# Side-chain replacements in a nanobody designed against a Tupanvirus putative orfan

A surface that mixes charged and aromatic side chains poses a chemical problem: a binder must cover nonpolar atoms without stripping water from charges it cannot pair. The site considered here, on a putative orfan protein from Tupanvirus, is such a surface, with glutamates and aromatic rings interspersed along β-strands beside a helix.

Target sequence, possibly one domain of the protein: MEKFPEDFTAEALRNKLDGSTDKCLSKYREKIYNGFKCATTNYFEIHIDKDYSDYINHLMNRELRQVGLQGQINVRIEEYIVGGENDPEFQEFTERYLIIKPLKID

Starting nanobody (VHH) sequence: QVQLQESGGGLVQAGGSLRLSCKASGIPLDELVNTWYRQAPGKERELVALILPSGNTYTVDSVKGRFTISRDNVQNTVYLEMNNLKPEDTAVYYCNARRPSLGLDYWGQGTQVTVSS

Co-folded model of the target and the binder:
């Protein structure tokens, strides 16, 4: 390739980011609302993948604040027994959650 | 109310295939760890395979390469595809969904798989 094509521009790169952000926000807005419908306490949590970045959380929290809520990323190590009774083995997995709860009133 | 319903069990000849299904209602399965267990008569229940909320999977060595766990989040259903079945795979297969950090632990009623020689 002798030179970059004309479509390799900062504007094109920004447009890819904006489109990806909109898709991610839409995906997680639906997951959050579904988690709310299943909630049995004054808070709930949903599983989030790596695409739920700190930047996405910042943007999502602007929306959550409008309805009196906040979201906090929580990373946990989950451990499972996968061996038999006589030869137990453990598997550990790192999983990411978003905890949604009411805003504190202060 | 959370319910898990297994289906797809039955009688099959050795070398055959079956696909088990576990349909859930009342909770999204992709918020839980989904596990297939099996229990043969007179034996302890043993883990066969699991799938995490992330979609990562684990399958025990005795069935690795023959059994595949997967999940359809739209149908809220977890599957166990079992190939090259052997008589030692004969058991009641149970679907489980749990989130240990929240103390959630749900079980289905089980489905019988019988592999004849």
């Amino acid at each position: 390739m002798e030179k970059f094509p004309e479509d390799f521009t900062a504007e094109a790169l920004r447009n890819k980011l904006d489109g990806s952000t909109d898709k991610c926000l839409s995906k997680y807005r639906e997951k959050i609302y579904n988690g709310f419908k299943c909630a049995t306490t004054n808070y709930f949590e949903i599983h989030i993948d790596k695409d739920y970045s700190d930047y996405i959380n910042h943007l999502m929290n602007r929306e959550l604040r409008q309805v009196g809520l906040q979201g906090q990323i929580n990373v946990r190590i989950e451990e499972y027994i996968v061996g038999g009774e006589n030869d137990p083995e453990f598997q550990e997995f790192t999983e990411r959650y978003l905890i949604i709860k009411p805003l504190k009133i202060d | 109310q959370v319910q898990l319903q297994e289906s797809g069990g039955g009688l099959v000849q050795a070398g055959g295939s079956l696909r088990l299904s576990c349909k859930a209602s009342g909770i999204p399965l992709d918020e839980l760890v989904n596990t297939w267990y099996r229990q043969a008569p007179g034996k302890e229940r043993e883990l066969v395979a699991l799938i995490l909320p992330s979609g990562n999977t684990y399958t025990v060595d005795s069935v690795k390469g023959r059994f595949t766990i997967s999940r359809d989040n739209v149908q809220n259903t977890v599957y166990l595809e079992m190939n090259n079945l052997k008589p030692e795979d004969t058991a009641v297969y149970y679907c489980n969904a749990r989130r240990p950090s929240l103390g959630l632990d749900y079980w289905g009623q089980g489905t019988q798989v019988t592999v004849s020689s």

All structures and binding effects described here are computed estimates that await experimental testing. Residues are numbered sequentially along each chain, not by an antibody scheme. Each variant is made from, and compared with, the working design, meaning the best design so far. Initially this is the starting nanobody, which cannot be placed reliably on the target.

## 1. R99K

R99K, in CDR3, is predicted to leave binding essentially unchanged. Lysine keeps the positive charge but offers fewer hydrogen-bond donors than arginine. Neither design has a reliable pose from which to read contacts, and R99 stays.

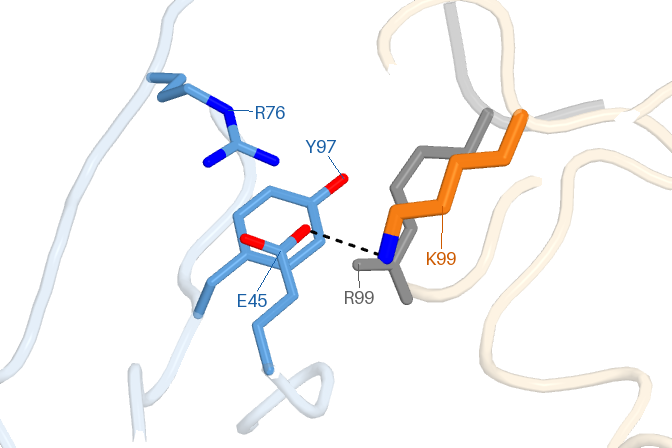
R99K with target E45, R76 and Y97, showing the old side chain in gray, the new one in orange and target residues in blue. In every panel, a dashed line is a polar contact in that particular model; a bond that most other predictions lack is treated as absent in the text.

## 2. P53M

The CDR2 replacement P53M has no appreciable effect on predicted binding. Exchanging a rigid ring for a flexible nonpolar chain leaves the nanobody's placement uncertain, so the starting sequence remains the working design.

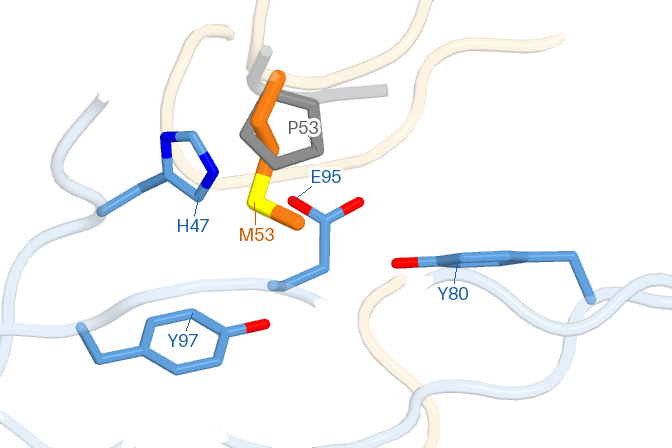
P53M with target H47, Y80, E95 and Y97.

## 3. S101T

With S101T in CDR3, predicted binding is about the same. Threonine retains the hydroxyl and adds a methyl group, but no defined interface emerges. S101 is kept.

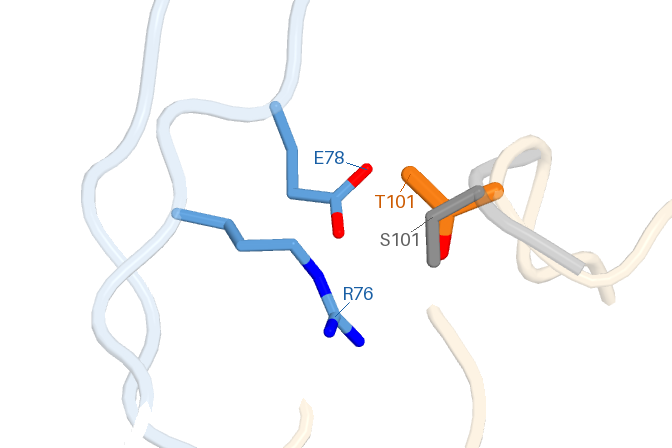
S101T with target R76 and E78.

## 4. Y58V and L102V

Together, Y58V in CDR2 and L102V in CDR3 are predicted to improve binding. The nanobody now adopts a credible pose, in which V58 rests against target Y80 and F93 while V102 only grazes target Y43. A compact valine may fit against the aromatic pair more easily than tyrosine, although the gain cannot be assigned to either replacement alone. Both enter the working design.

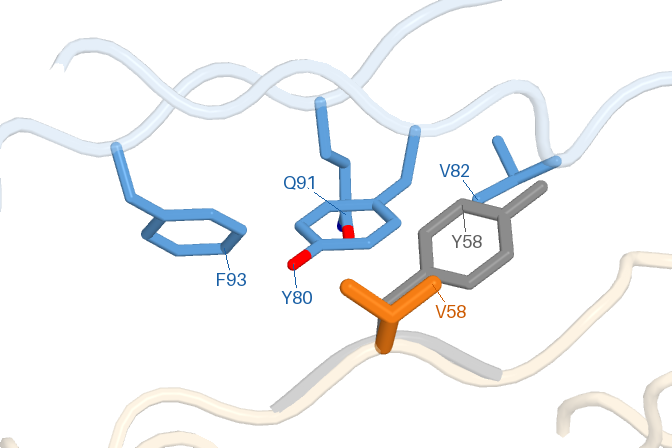
Y58V with target Y80, V82, Q91 and F93, the old binder laid onto the new pose.

## 5. L52G

L52G, in CDR2, is predicted to impair binding. In the working design, L52 lies against target Y80, F93 and E95, whereas the variant has no dependable pose. Glycine probably leaves the aromatic rings uncovered and may also loosen the loop. L52 is retained.

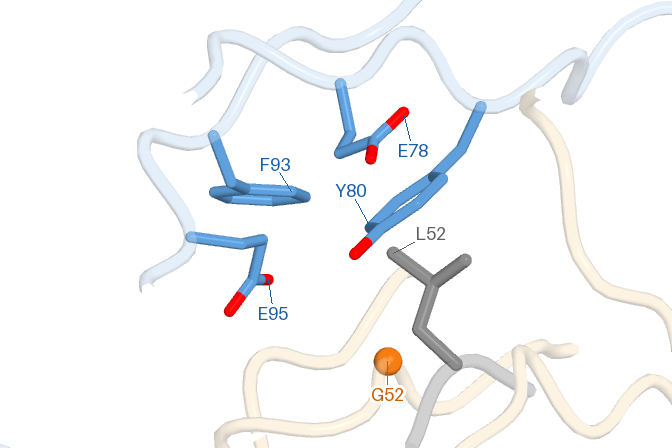
L52G with target E78, Y80, F93 and E95.

## 6. P53Y

Introducing P53Y into CDR2 impairs predicted binding. The binder's proline sits against target H47, and with tyrosine the placement becomes uncertain. The larger ring may be hard to accommodate, or the loop may need proline's restraint. The earlier neutral result for P53M is compatible with either reading, since that design had no defined pose to lose. P53 stays.

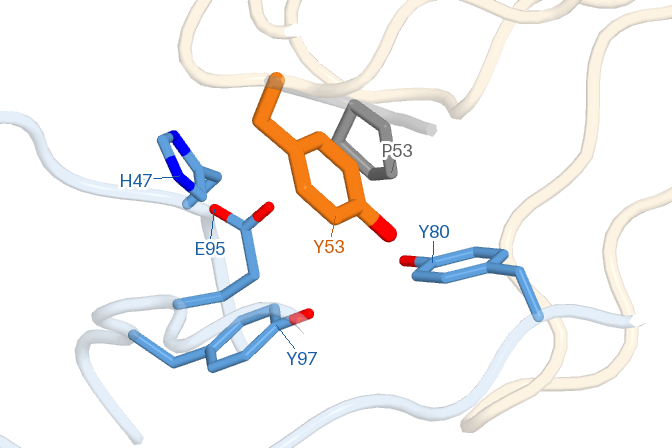
P53Y with target H47, Y80, E95 and Y97.

## 7. V102A

Shortening a CDR3 side chain through V102A is predicted to impair binding. V102 makes only marginal contact with target Y43, yet the alanine variant cannot be positioned reliably. The contacts do not explain this result, and the working design keeps valine.

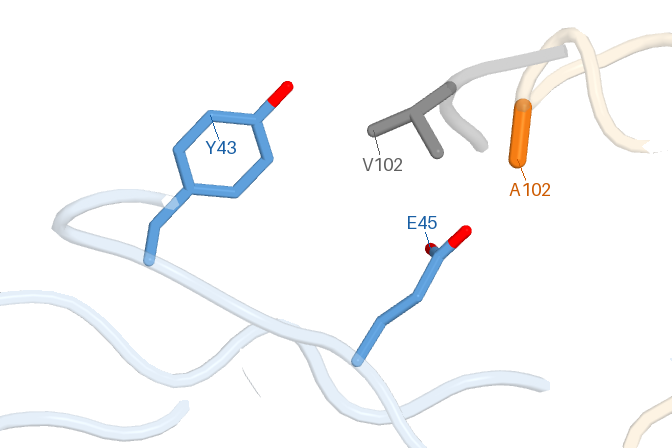
V102A with target Y43 and E45.

## 8. S54M

Predicted binding is severely impaired by S54M in CDR2. S54 hydrogen-bonds to target E95 through both its backbone and its hydroxyl, while the variant lacks a trustworthy pose. Methionine cannot replace the hydroxyl bond, and its longer chain may prevent the loop from approaching the carboxylate. The replacement is dropped.

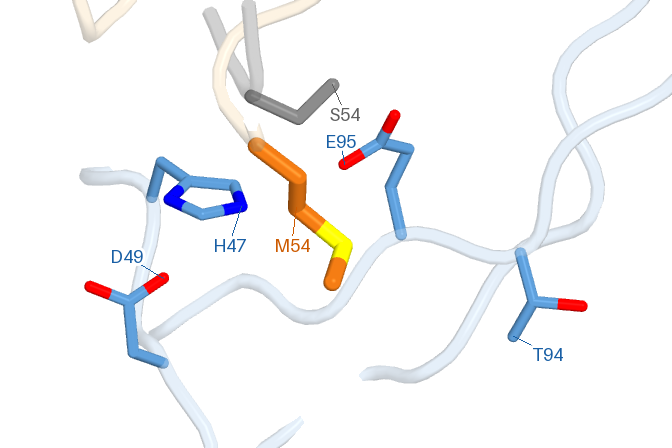
S54M with target H47, D49, T94 and E95.

## 9. E31L

E31L, in CDR1, is predicted to improve binding. The binder's glutamate forms a salt bridge with target K31, touches target I46 and hydrogen-bonds to the backbone of target H47. Leucine gives up the polar bonds and nestles against target E45, I46, H47 and Y97. A nonpolar side chain plausibly suits this patch because it covers the rings without bringing another negative charge near E45.

The pose also shifts. Binder P28 gains contact with target C38, binder V33 meets target Y80, and binder D30 takes over the salt bridge to target K31. In exchange, binder L52 loses contact with target E95, binder S54 loses its side-chain bond to that glutamate, and binder N56 leaves target F93. The gain may therefore reflect the whole rearrangement. E31L is carried forward.

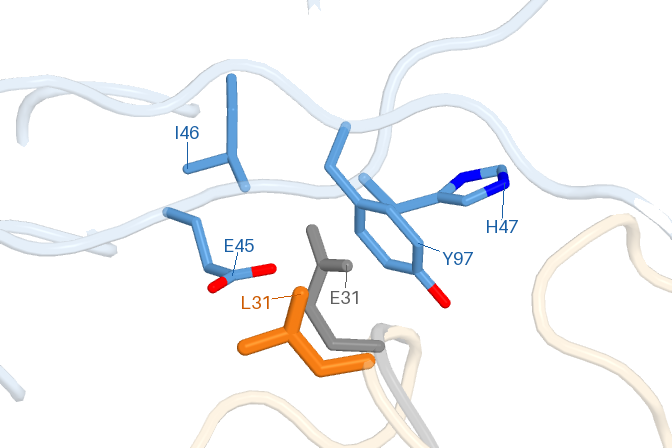
E31L with target E45, I46, H47 and Y97, the old binder laid onto the new pose.

## 10. L52I

The CDR2 replacement L52I is predicted to impair binding greatly. L52 contacts target Y80 and F93, but its isomer yields no reliable pose. Because the two are similar in size and hydrophobicity, shape is the likely cause: isoleucine branches closer to the backbone. Taken with L52G, this suggests a need for both the bulk and the geometry of leucine, which is kept.

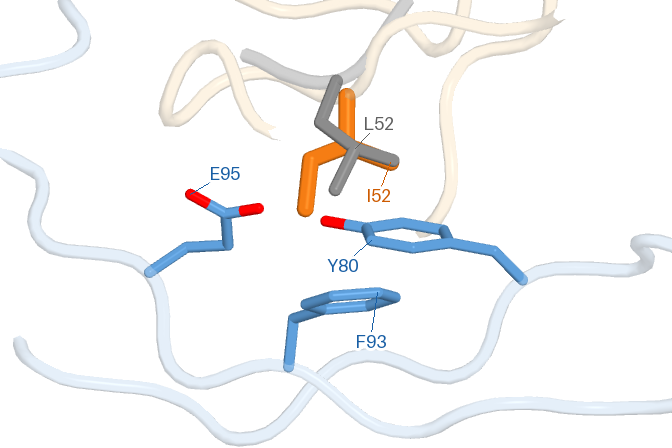
L52I with target Y80, F93 and E95.

## 11. P100D

With P100D in CDR3, predicted binding is strongly impaired. P100 just brushes target E79, and aspartate makes no persistent target contact. A carboxylate is probably unwelcome beside this acidic strand.

The pose shifts, bringing binder I27, P28 and L52 against target C38, N34 and E95, respectively. However, binder D30 loses its salt bridge to target K31, and binder L31 parts from target E45 and Y97. The variant is not adopted.

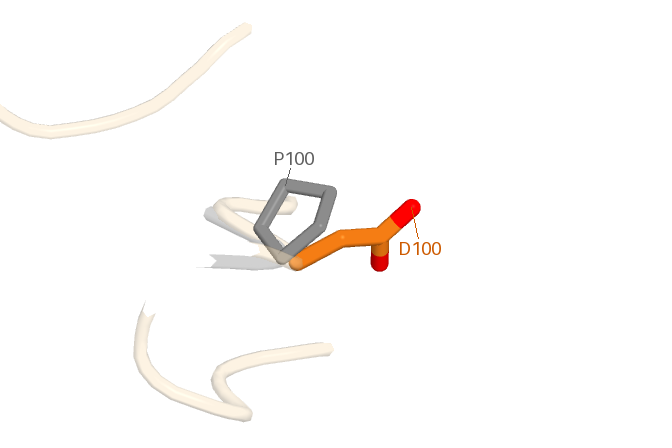
P100D, the old binder laid onto the new pose, with no target residue close enough to be drawn.

## 12. G26P

G26P, in CDR1, sharply impairs predicted binding. G26 scarcely reaches target C38, and the proline variant has no settled placement. So slight a contact does not account for the loss, but proline may forbid a backbone conformation that the loop needs. G26 remains.

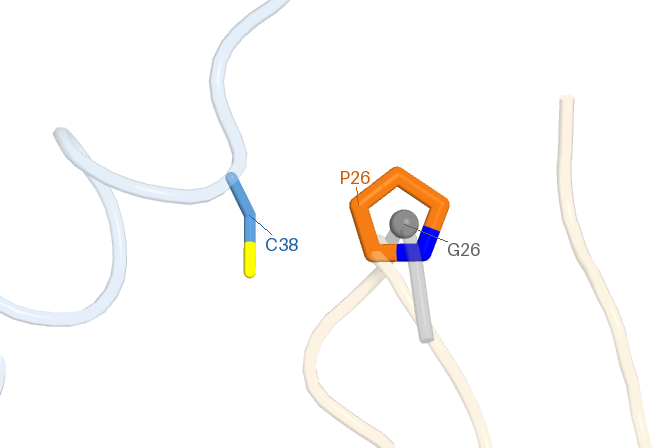
G26P with target C38, the variant laid onto the earlier design's pose.

## 13. L50M and P53I

Combining L50M and P53I in CDR2 is predicted to impair binding severely. In the working design, L50 leans on target Y80, and P53 fits against target H47, F93 and E95. The variant cannot be placed with confidence. Altered packing or the loss of proline's rigidity could be responsible, but the effects of the two replacements cannot be separated. Neither is kept.

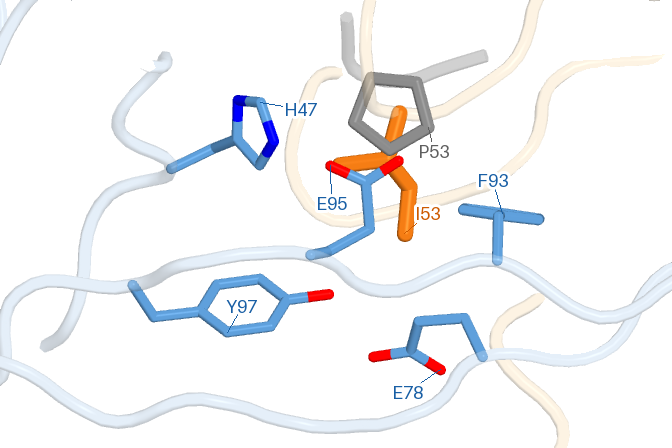
P53I with target H47, E78, F93, E95 and Y97.

## 14. V33W

A large impairment of binding is predicted for V33W in CDR1. V33 abuts target Y80 and F93, and with tryptophan the pose is no longer well defined. The indole is probably too large for a space where binder L52 meets the same rings. Valine stays.

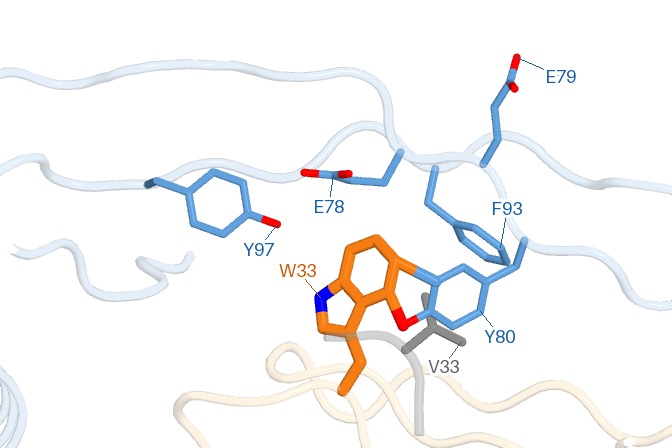
V33W with target E78, E79, Y80, F93 and Y97.

## 15. S101R

S101R, in CDR3, is predicted to impair binding substantially. S101 hydrogen-bonds to target E78, whereas the variant has no credible pose. Although arginine could in principle pair with glutamate, it may be too long for this spacing and could be repelled by target R76. The working design retains S101.

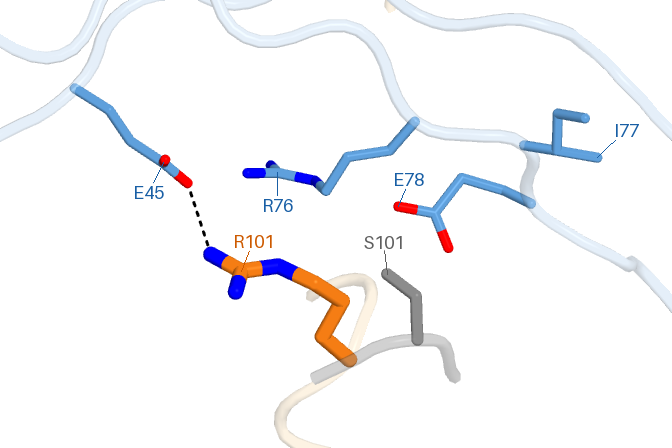
S101R with target E45, R76, I77 and E78.

## 16. P100I

Predicted binding improves with P100I in CDR3. Where proline only skims target E79, isoleucine packs against target E79, I81 and F90, although binder R99 loses a packing contact with target E78. The contrast with P100D suggests that this position benefits from a nonpolar side chain able to reach the hydrophobic groups beside the glutamate. P100I joins the working design.

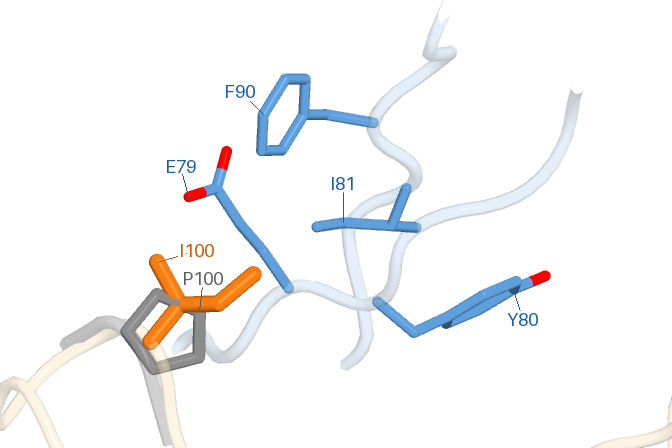
P100I with target E79, Y80, I81 and F90.

## 17. P28L

The CDR1 replacement P28L is predicted to improve binding. Proline contacts target C38, while leucine lies against N34 and G35 on the same target helix. Because glycine has no side chain, it may leave a shallow hollow that leucine can fill. P28L is carried forward.

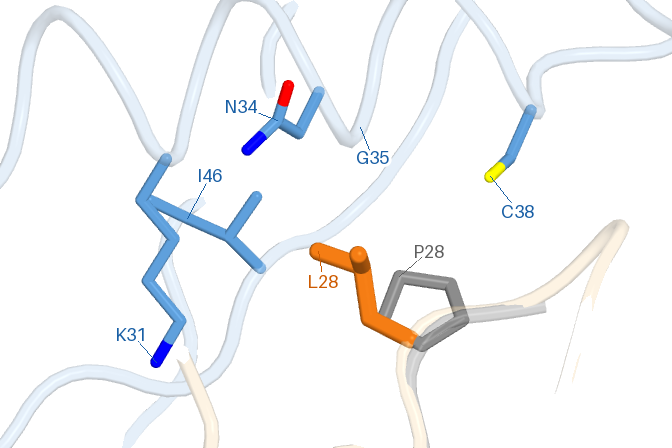
P28L with target K31, N34, G35, C38 and I46.

## 18. S54A

S54A, in CDR2, makes little difference to predicted binding. The backbone hydrogen bond from S54 to target E95 gives way to glancing contacts with target H47, D49 and E95, and binder L31 loses its contact with target H47. Serine thus appears dispensable in this pose. The penalty for S54M may owe more to bulk, though that variant was made before the pose shifted. S54 is retained.

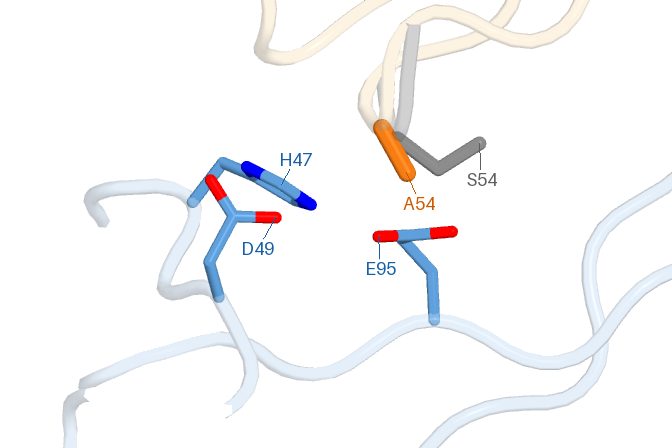
S54A with target H47, D49 and E95.

## The final design and what the target favors

The best design overall carries P28L, E31L, Y58V, P100I and L102V. It is predicted to bind far better than the starting nanobody, and its interface is modelled with confidence.

Final sequence: QVQLQESGGGLVQAGGSLRLSCKASGILLDLLVNTWYRQAPGKERELVALILPSGNTVTVDSVKGRFTISRDNVQNTVYLEMNNLKPEDTAVYYCNARRISVGLDYWGQGTQVTVSS

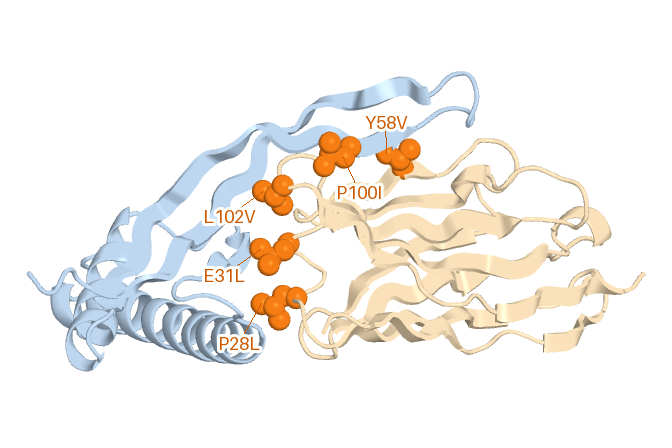
The whole final complex, with the target in pale blue, the binder in pale orange and side chains that differ from the start as orange spheres.

The predictions favor closely fitted aliphatic side chains over the target's aromatic strand residues. Binder V33, L50, L52 and V58 gather around target Y80, with V33 and L52 also covering target F93, while binder P53 spans target H47, F93 and E95. Nonpolar side chains are favored around this center too: L28 against the target helix, L31 against target I46, H47 and Y97, and I100 against target I81 and F90.

Polar residues in the modelled interface have specific partners. Binder D30 pairs with target K31, binder R99 forms salt bridges with target E45 and E78, and binder S101 hydrogen-bonds to target E78. At binder position 54, beside target E95, a small residue such as serine or alanine appears sufficient. Like charges remain close between binder E44 and target E85, and between binder R99 and target R76, at an untested cost.

The predictions disfavor bulky replacements at binder positions 33, 53, 54 and 101, removal or rebranching of the L52 side chain, aspartate at 100, proline at 26 and alanine at 102. Overall, they favor extending nonpolar contact at the margins of the site while preserving the close fit at its aromatic center.